# Designing a minibinder against the 51–57 segment of Gar1

The target was Gar1 from Methanohalobium, a component of the H/ACA RNA-protein complex that converts uridine to pseudouridine.

Target sequence: MKKLGTVSHLSKSRNLIVRMDKLKPSDAFKKAPKINSVVLNKSVKPIGEINDIIGPVSHPYVIINVSRKVTDSELLNYVNERVYIK

The starting design was a helical minibinder of 67 residues: MSLEEAYEEAKRLFEERVRRGKIPEGMFARILESIKDDEELARVFREALERGEPVISIKFPRAEESQ

Predicted structure:
């Protein structure tokens, strides 16, 4: 289970926005996680899928389509939490 | 800064960069869709563009999709 990043905030469209660790510019394309990868919480439970990776090349953000099984209160609790991919 | 102000400023800076050939038009459209409902992301992009930092969208449209 590999760290994806830390949840920055929830968008109005109910996406989780995950801030990745800083990358060297040469590493951004090589270390980018794959679109549609399943995103896991600390308990190794799926919470959504990667929709896109955007932002500054040196500090990318991941947009996560959240599973409908995740409640709104759970979404708020993810803010500042680490999330993972397999 | 309000959500609308952050979004409009980011959009203006993106449009300028597209005109100058610094950002592909397909990438611009993809990024706008992602930030239109997200003031914090809009600020991140605005600040990056003001500093001249490169920006990215991995879900970059293919040429035939960006007609």
């Amino acid at each position: 289970m590999k760290k994806l990043g830390t949840v920055s905030h929830l968008s109005k469209s109910r996406n989780l926005i995950v801030r990745m660790d800083k990358l060297k510019p040469s590493d951004a394309f090589k270390k980018a996680p794959k679109i549609n990868s399943v995103v896991l919480n600390k308990s190794v439970k799926p919470i959504g899928e990667i929709n896109d990776i955007i932002g500054p090349v040196s500090h990318p953000y991941v947009i996560i389509n959240v599973s409908r099984k995740v409640t709104d209160s759970e979404l708020l609790n993810y803010v500042n939490e680490r999330v993972y991919i397999k | 800064m309000s959500l609308e102000e952050a979004y409009e400023e980011a959009k203006r800076l993106f449009e300028e960069r597209v005109r100058r050939g610094k950002i592909p038009e397909g990438m611009f459209a993809r990024i706008l869709e992602s930030i239109k409902d997200d003031e914090e992301l809009a600020r991140v992009f605005r600040e990056a563009l003001e500093r001249g930092e490169p920006v990215i969208s991995i879900k970059f449209p293919r040429a035939e999709e960006s007609q």

The site on Gar1 centred on a strand running from Asn51 to Ile54 and the following loop of Gly55, Pro56 and Val57. His9, Ser13, Ile17 and Tyr61 lay on one flank, and Ile35 on the other.

All structures and binding changes described here were computed, and none was measured. At each step a script introduced one or more mutations into the template, meaning the best binder so far, and the variant was compared with it.

## The third helix and the Gar1 strand

Step 1 combined Val44Leu, Ala48Met and Ser57Arg. Val44 had rested on Gar1 Pro56 and Tyr61, Ala48 on the same proline, and Ser57 had hydrogen-bonded to Gar1 Asp52. Predicted affinity decreased relative to the template. No reliable binding geometry emerged, perhaps because three larger side chains crowded a close fit.

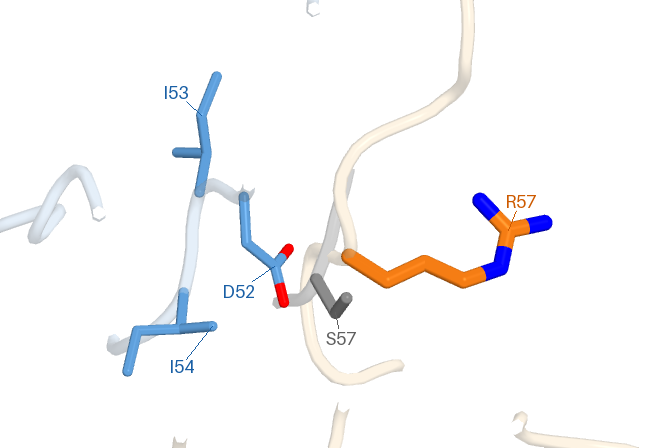
Ser57Arg beside Gar1 Asp52, Ile53 and Ile54, with the old side chain gray, the new one orange and target residues blue. Throughout, dashed lines are the polar contacts of just the one model drawn; the description keeps to bonds found in a majority of the models.

Step 2 made Phe45Tyr and Ala48Tyr, at positions touching Gar1 Ile54 and Gly55, and Pro56, respectively. When these were introduced, the modelled complex was weaker. The binder's placement became uncertain; a buried hydroxyl at 45 or a bulky ring at 48 could have been responsible.

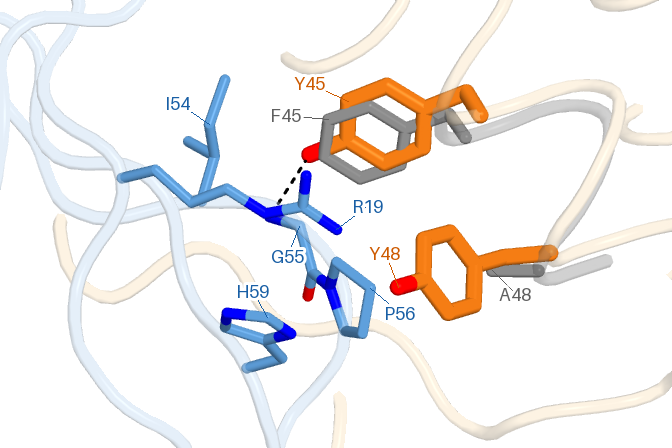
Phe45Tyr and Ala48Tyr near Gar1 Ile54, Gly55 and Pro56.

Step 3 paired Glu40Arg with Lys59Leu. Glu40 had lain against Gar1 His9, while Lys59, in the fourth helix, had hydrogen-bonded to Gar1 Asn51 and Asp52. The variant showed essentially unchanged predicted binding and was set aside. Arg40 still met His9, and Leu59 exchanged the hydrogen bonds for packing on Gar1 Ile35, possibly an even trade.

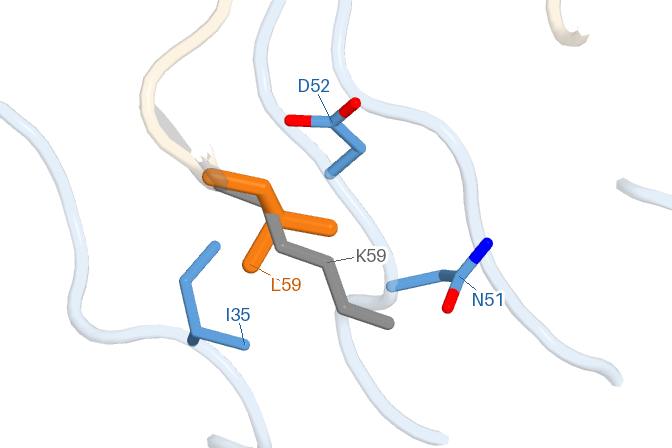
Lys59Leu among Gar1 Ile35, Asn51 and Asp52.

Step 4 tested Ile58Phe and Lys59Arg. Beside the lysine, Ile58 had contacted Gar1 Ile35 and Ile53 and bonded through its backbone to the target strand. The computed verdict was an equivalent binder, so the template stayed. Phe58 reached Gar1 Phe29 and Ala32 instead of Ile35, and Arg59 reproduced the lysine's contacts. Preserved backbone bonds may explain the tolerance.

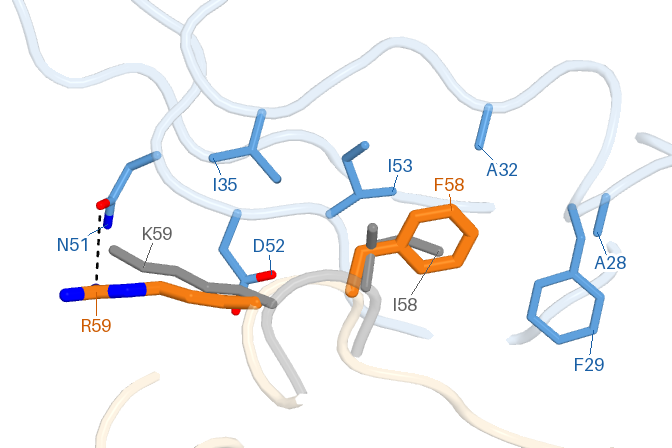
Ile58Phe and Lys59Arg near Gar1 Phe29, Ala32, Asp52 and Ile53.

## The surface around Gar1 Ile54

Step 5 brought together Ser34Glu, Leu41Phe and Glu53Met. Ser34, in the second helix, had grazed Gar1 Asp52, Ile54 and Ile63; Leu41 had nestled against Gar1 Ile17, Ile54 and Tyr61; and Glu53 had hydrogen-bonded to Gar1 Ser58. Against the template, the variant lost on predicted affinity. It could not be placed reliably, with crowding at 41 and repulsion between Glu34 and the target aspartate both plausible causes.

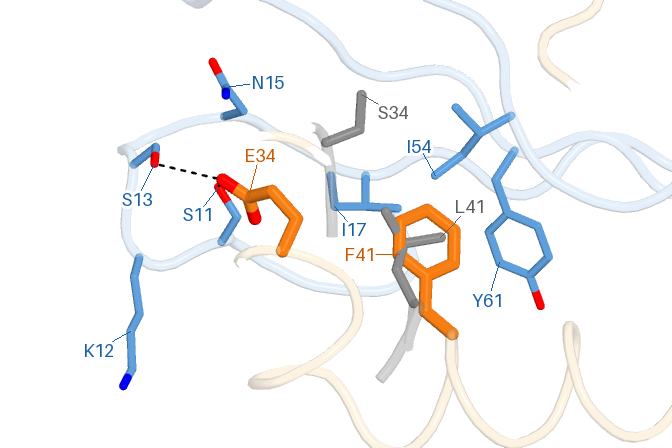
Leu41Phe and Ser34Glu with Gar1 Ile17, Ile54 and Tyr61.

Step 6 changed the same lightly engaged serine through Ser34Asn and added Ile56Phe. Ile56, in the loop before the fourth helix, had touched Gar1 Ile54 and Val57 and shared a backbone hydrogen bond with Gly55. With these mutations the binder was expected to bind more tightly, and it became the template. Phe56 kept that bond and spread over Gar1 Phe29, the stretch from Ile53 to Val57, and Pro60, while Asn34 settled on Ile54. The ring probably filled a nonpolar surface more completely, although neither mutation was tested alone.

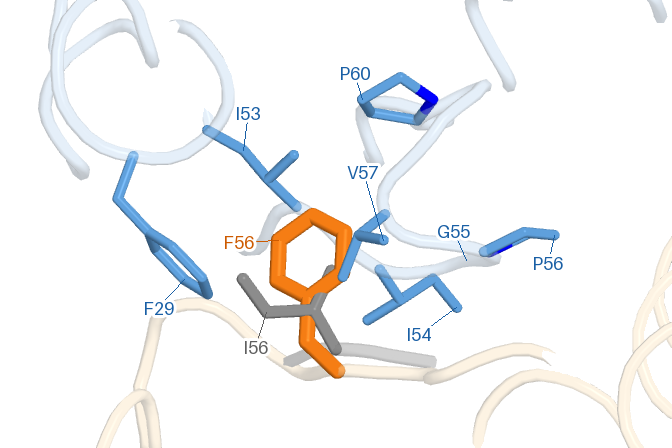
Ile56Phe with Gar1 Phe29, Ile53 to Val57, and Pro60.

## The flanks at Gar1 Ile35 and His9

Step 7 comprised Glu40Ile, Glu53Gln and Lys59Arg. Glu40 had rested on Gar1 His9, Glu53 had only brushed Gar1 Pro56 and Ser58, and Lys59 had engaged Gar1 Asp52 and the backbone of Asn51. Predicted affinity increased, and all three were carried forward. Ile40 remained on His9, and Gln53 remained marginal. Arg59 gained packing on Gar1 Ile35, another hydrogen bond to Asn51 and a salt bridge with Asp52. These may have helped, but the same arginine had accompanied no gain in step 4.

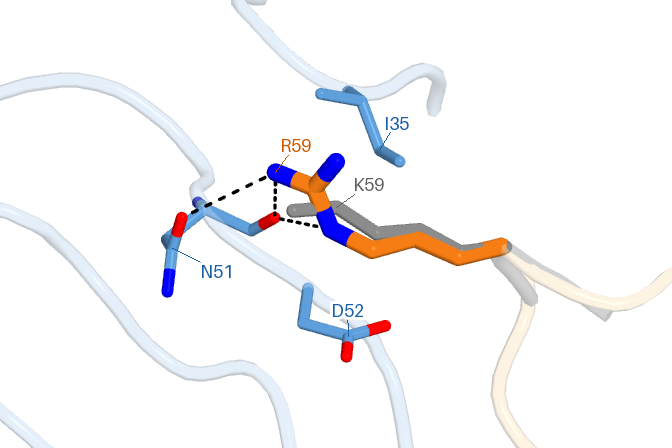
Lys59Arg beside Gar1 Ile35, Asn51 and Asp52.

Step 8 altered the fourth helix with Ile58Gln, Pro61Ile and Arg62Glu. Ile58 had packed against Gar1 Ile35 and Ile53, whereas the other two had no persistent target contact. The modelled complex was tighter, and this variant became the template. Gln58 kept the packing, Glu62 reached Gar1 Ile35, and the backbones of binder residues 58 and 59 regained hydrogen bonds to Gar1 Asp52, although that aspartate lost its salt bridges. Ile61 stayed off the target, but removing a proline may have helped the helix sit better.

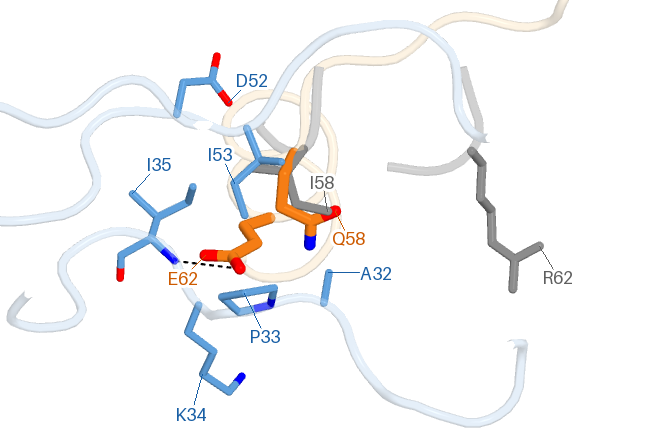
Ile58Gln and Arg62Glu near Gar1 Lys34, Ile35, Asp52 and Ile53.

Step 9 introduced Leu3Phe and Asp38Ser. Leu3 had scarcely reached Gar1 Lys12, while Asp38, in a loop, had both packed against and hydrogen-bonded to Gar1 His9. The variant showed greatly reduced predicted binding. Neither new residue held a contact, the binder shifted, and its Ile40 moved from His9 to Gar1 Ile17. This suggested that Asp38 had anchored that flank.

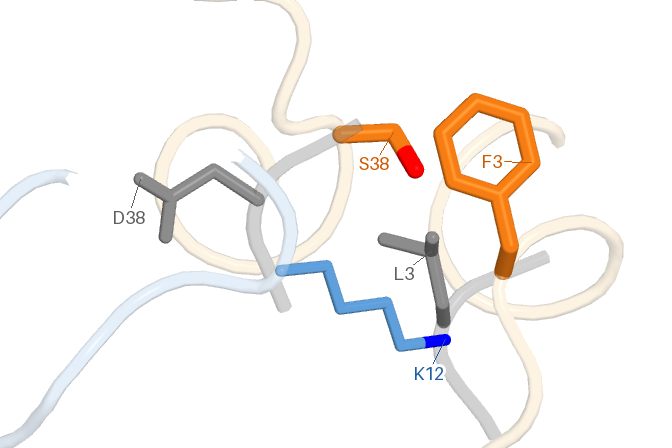
Asp38Ser and Leu3Phe with Gar1 Lys12, the old binder being superposed on the new pose.

## The central loop and its neighbours

Step 10 made Val55Thr and Phe56Asn. Val55 had covered Gar1 Gly55, and Phe56 the surface from Gar1 Ile53 to Pro60. The computed verdict was a severely impaired binder. No dependable pose was found, probably because polar groups, which are costly to strip of water, replaced nonpolar ones at the centre of the interface.

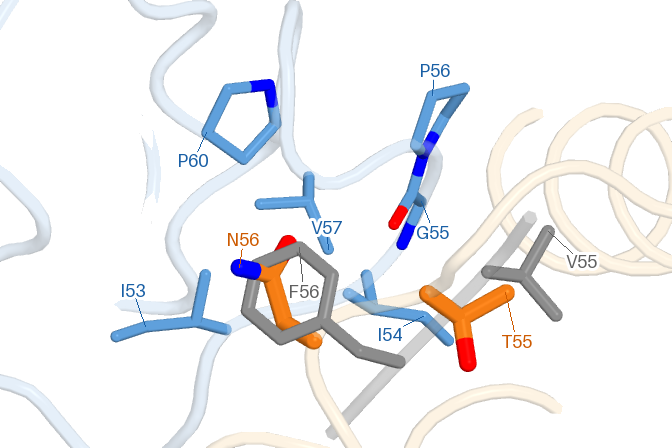
Phe56Asn and Val55Thr with Gar1 Ile53 to Val57 and Pro60.

Step 11 combined Leu41Gln, Arg59Ala and Glu62Thr. Leu41 had touched Gar1 Ile17 and Tyr61, Arg59 had engaged Gar1 Ile35, Asn51 and Asp52, and Glu62 had also leaned on Ile35. Against the template, the variant lost on predicted affinity. Gln41 retained the leucine's partners, but the shorter residues at 59 and 62 left Ile35, and the bond to Asn51 disappeared. Both lost packing and a polar group on a hydrophobic patch could have contributed.

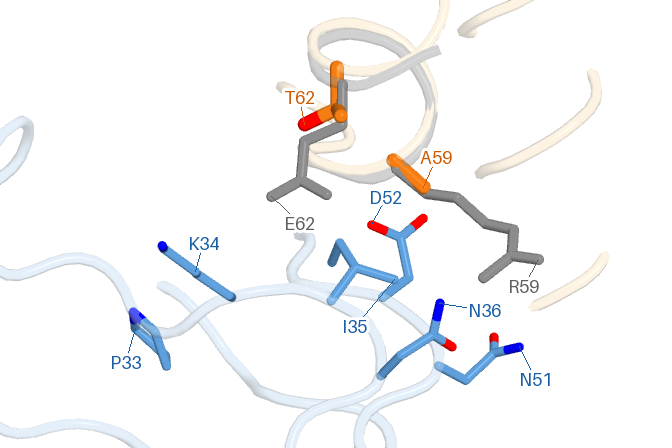
Arg59Ala and Glu62Thr near Gar1 Ile35, Asn51 and Asp52.

Step 12 tested Phe45Met alone, replacing the ring that lay on Gar1 Ile54 and Gly55. The binder was expected to bind about as tightly, and the template was retained. Met45 touched only Gly55, while binder Asn34 gained a hydrogen bond to Gar1 Asp52. An aromatic ring therefore appeared dispensable here.

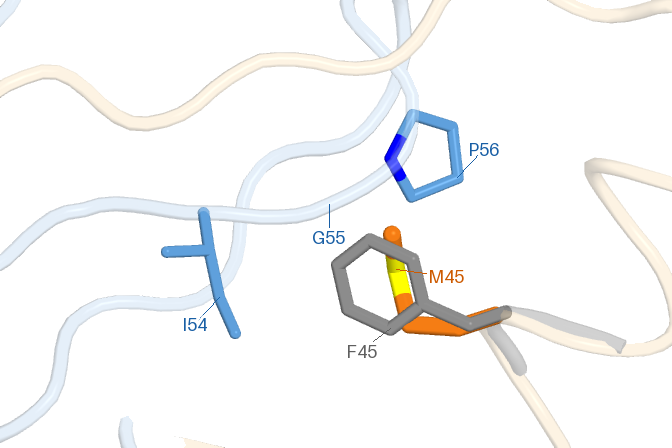
Phe45Met beside Gar1 Ile54, Gly55 and Pro56.

Step 13 repeated Phe45Met together with Phe28Met, at a second-helix position with no stable target contact. Predicted affinity increased, and both mutations entered the template. Met28 also stayed clear of the target, but binder Ile31 reached Gar1 Ile54, and binder Asn34 moved from that residue to Ile63 while bonding to Asp52. Comparison with step 12 pointed to Phe28Met, at least alongside Met45, perhaps through repacking within the binder.

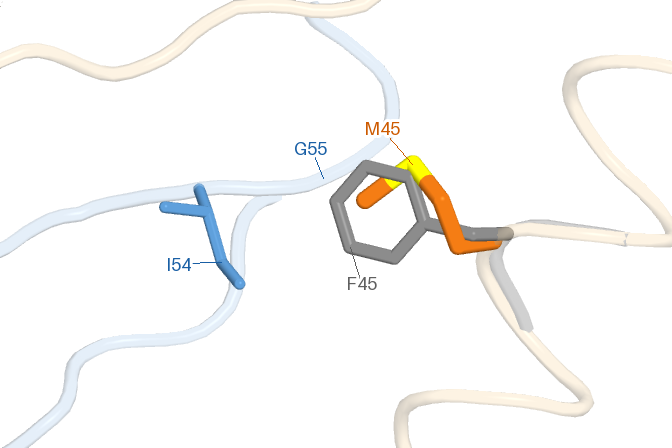
Phe45Met with Gar1 Ile54 and Gly55.

## Pairing along the Gar1 backbone

Step 14 introduced Val44Ile, Gln58Asp and Arg59Val. Val44 had contacted Gar1 Pro56 and Tyr61, while Gln58 and Arg59 had packed on Gar1 Ile35 and bonded to the target strand. The modelled complex was much weaker. Ile44 kept only Tyr61, Asp58 lost all steady contact, and Val59 moved to Gar1 Phe29 and Val57. A negative charge near Gar1 Asp52, or a β-branched residue in the helix, may have undone the backbone pairing.

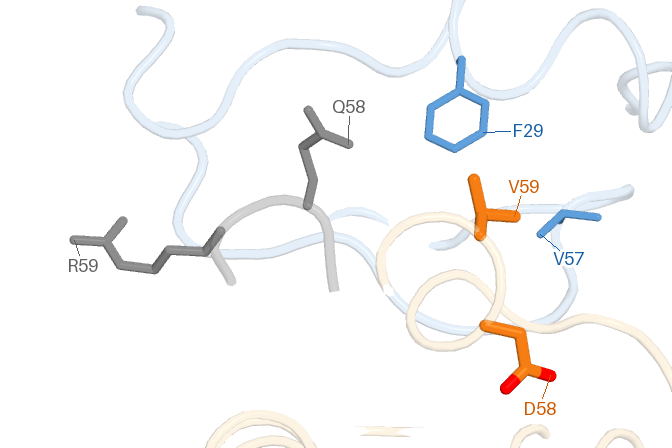
Gln58Asp and Arg59Val near Gar1 Phe29 and Val57, the old binder being superposed on the new pose.

Step 15 made Leu41Phe, Pro54His and Val55His. Leu41 had met Gar1 Ile17 and Tyr61, Pro54 had packed on and shared a backbone bond with Gar1 Val57, and Val55 had covered Gar1 Gly55. The variant showed sharply reduced predicted binding. Its position was unresolved, possibly because the histidines disturbed the loop or because Phe41, also present in step 5, was too large.

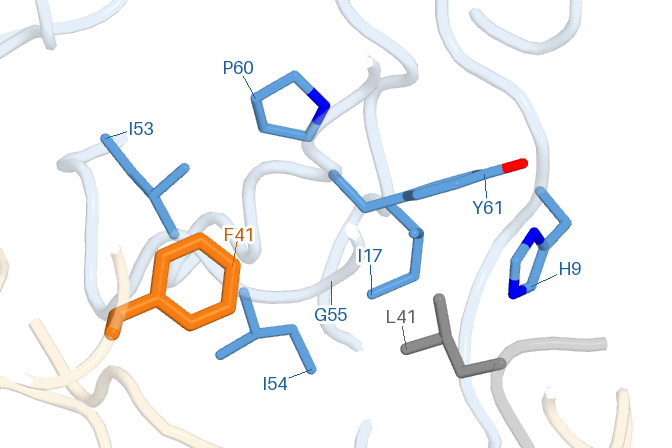
Leu41Phe near Gar1 Ile17, Ile54 and Tyr61, the variant being superposed on the earlier design's pose.

Step 16 revisited two of those nonpolar contacts with Leu41Gln and Val55Ser. The computed verdict was a badly impaired binder. No trustworthy complex emerged. Since Gln41 had still allowed a defined pose in step 11, suspicion fell on Ser55, or on losing both hydrophobic side chains together.

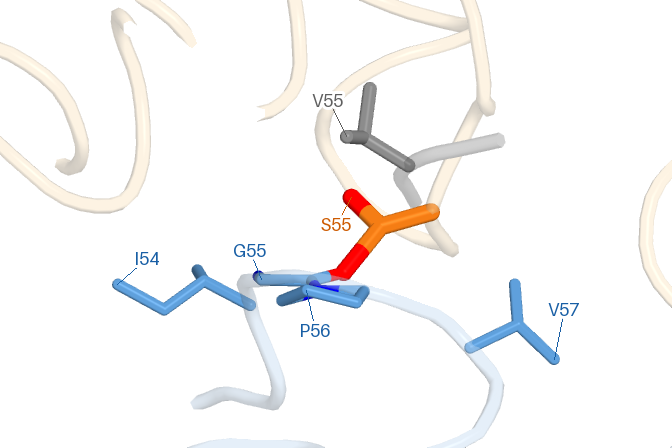
Val55Ser beside Gar1 Ile54 to Val57.

Step 17 paired Ala48Gln with Gln58Glu. Ala48 had sat on Gar1 Pro56, and Gln58 had touched Gar1 Ile35 and Ile53, with backbone bonds to Asp52 and Ile53. The variant lost heavily to the template on predicted affinity. Gln48 extended to Gar1 Gly55, which binder Met45 and Val55 vacated, and Glu58 kept only Ile35. Crowding at 48 was plausible, and the lost backbone bonds echoed the other acidic replacement at 58.

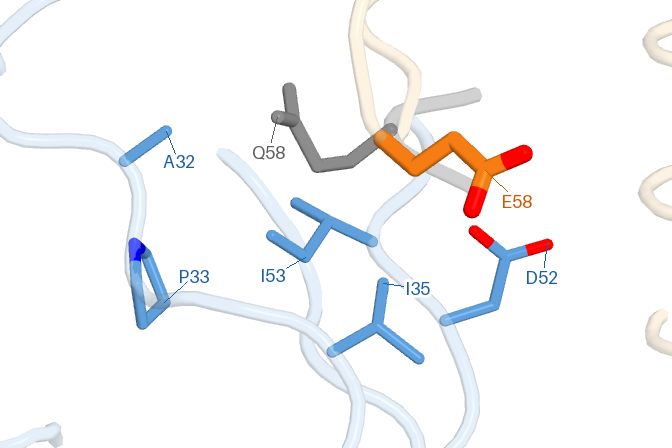
Gln58Glu among Gar1 Ile35, Asp52 and Ile53.

Step 18 tested Phe14Met, at a first-helix position without lasting target contact. With this mutation the binder was expected to bind more tightly, and it was adopted. Met14 did not touch the target either. Binder Asn34 and Phe56 regained Gar1 Ile54, while binder Ile31 and Val44 lost one partner each. These contacts did not clearly explain the gain, which was presumably indirect.

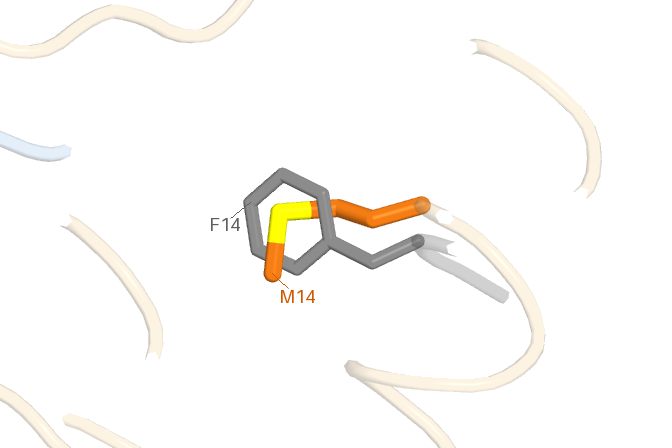
Phe14Met, with no target residue close enough to be drawn.

## The interface as a whole

The step 18 variant was the best design, with a confidently modelled interface and predicted binding far above that of the start. It carried the mutations from steps 6, 7, 8, 13 and 18.

Final sequence: MSLEEAYEEAKRLMEERVRRGKIPEGMMARILENIKDDEILARVMREALERGQPVFSQRFIEAEESQ

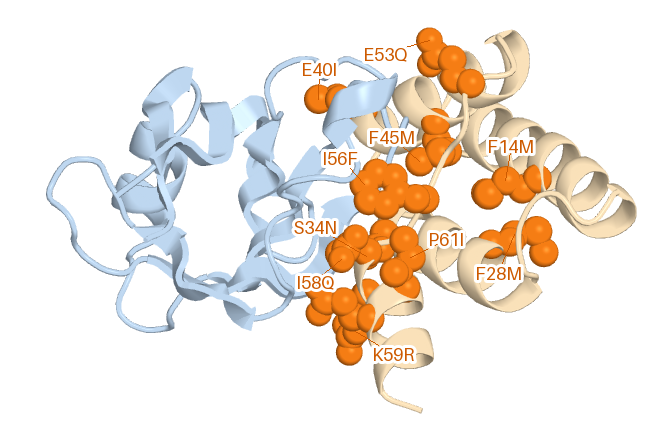
The final complex, with Gar1 pale blue, the binder pale orange and side chains that differ from the start as orange spheres.

The predictions favored a binder whose backbone paired with Gar1 from Asp52 to Val57, through binder positions 54, 56, 58 and 59. At the centre they favored phenylalanine at 56, with Pro54 and Val55 retained. In the third helix they favored nonpolar residues of modest size: Leu41 and Val44 against Gar1 Tyr61, methionine or phenylalanine at 45 over Gar1 Gly55, and Ala48 against Gar1 Pro56.

On the flanks, the preferred designs used Asp38 to hold Gar1 His9, Asn34 and Ser57 to bond to Gar1 Asp52, and long side chains at 58, 59 and 62 to cover Gar1 Ile35. Methionines at binder positions 14 and 28 appeared to help from outside the interface.

The changes to avoid, inferred from combined mutations, were polar residues at 55 or 56, acidic residues at 58, larger side chains at 44 or 48, phenylalanine or glutamine at 41, and shortening of the residues at 38, 59 or 62.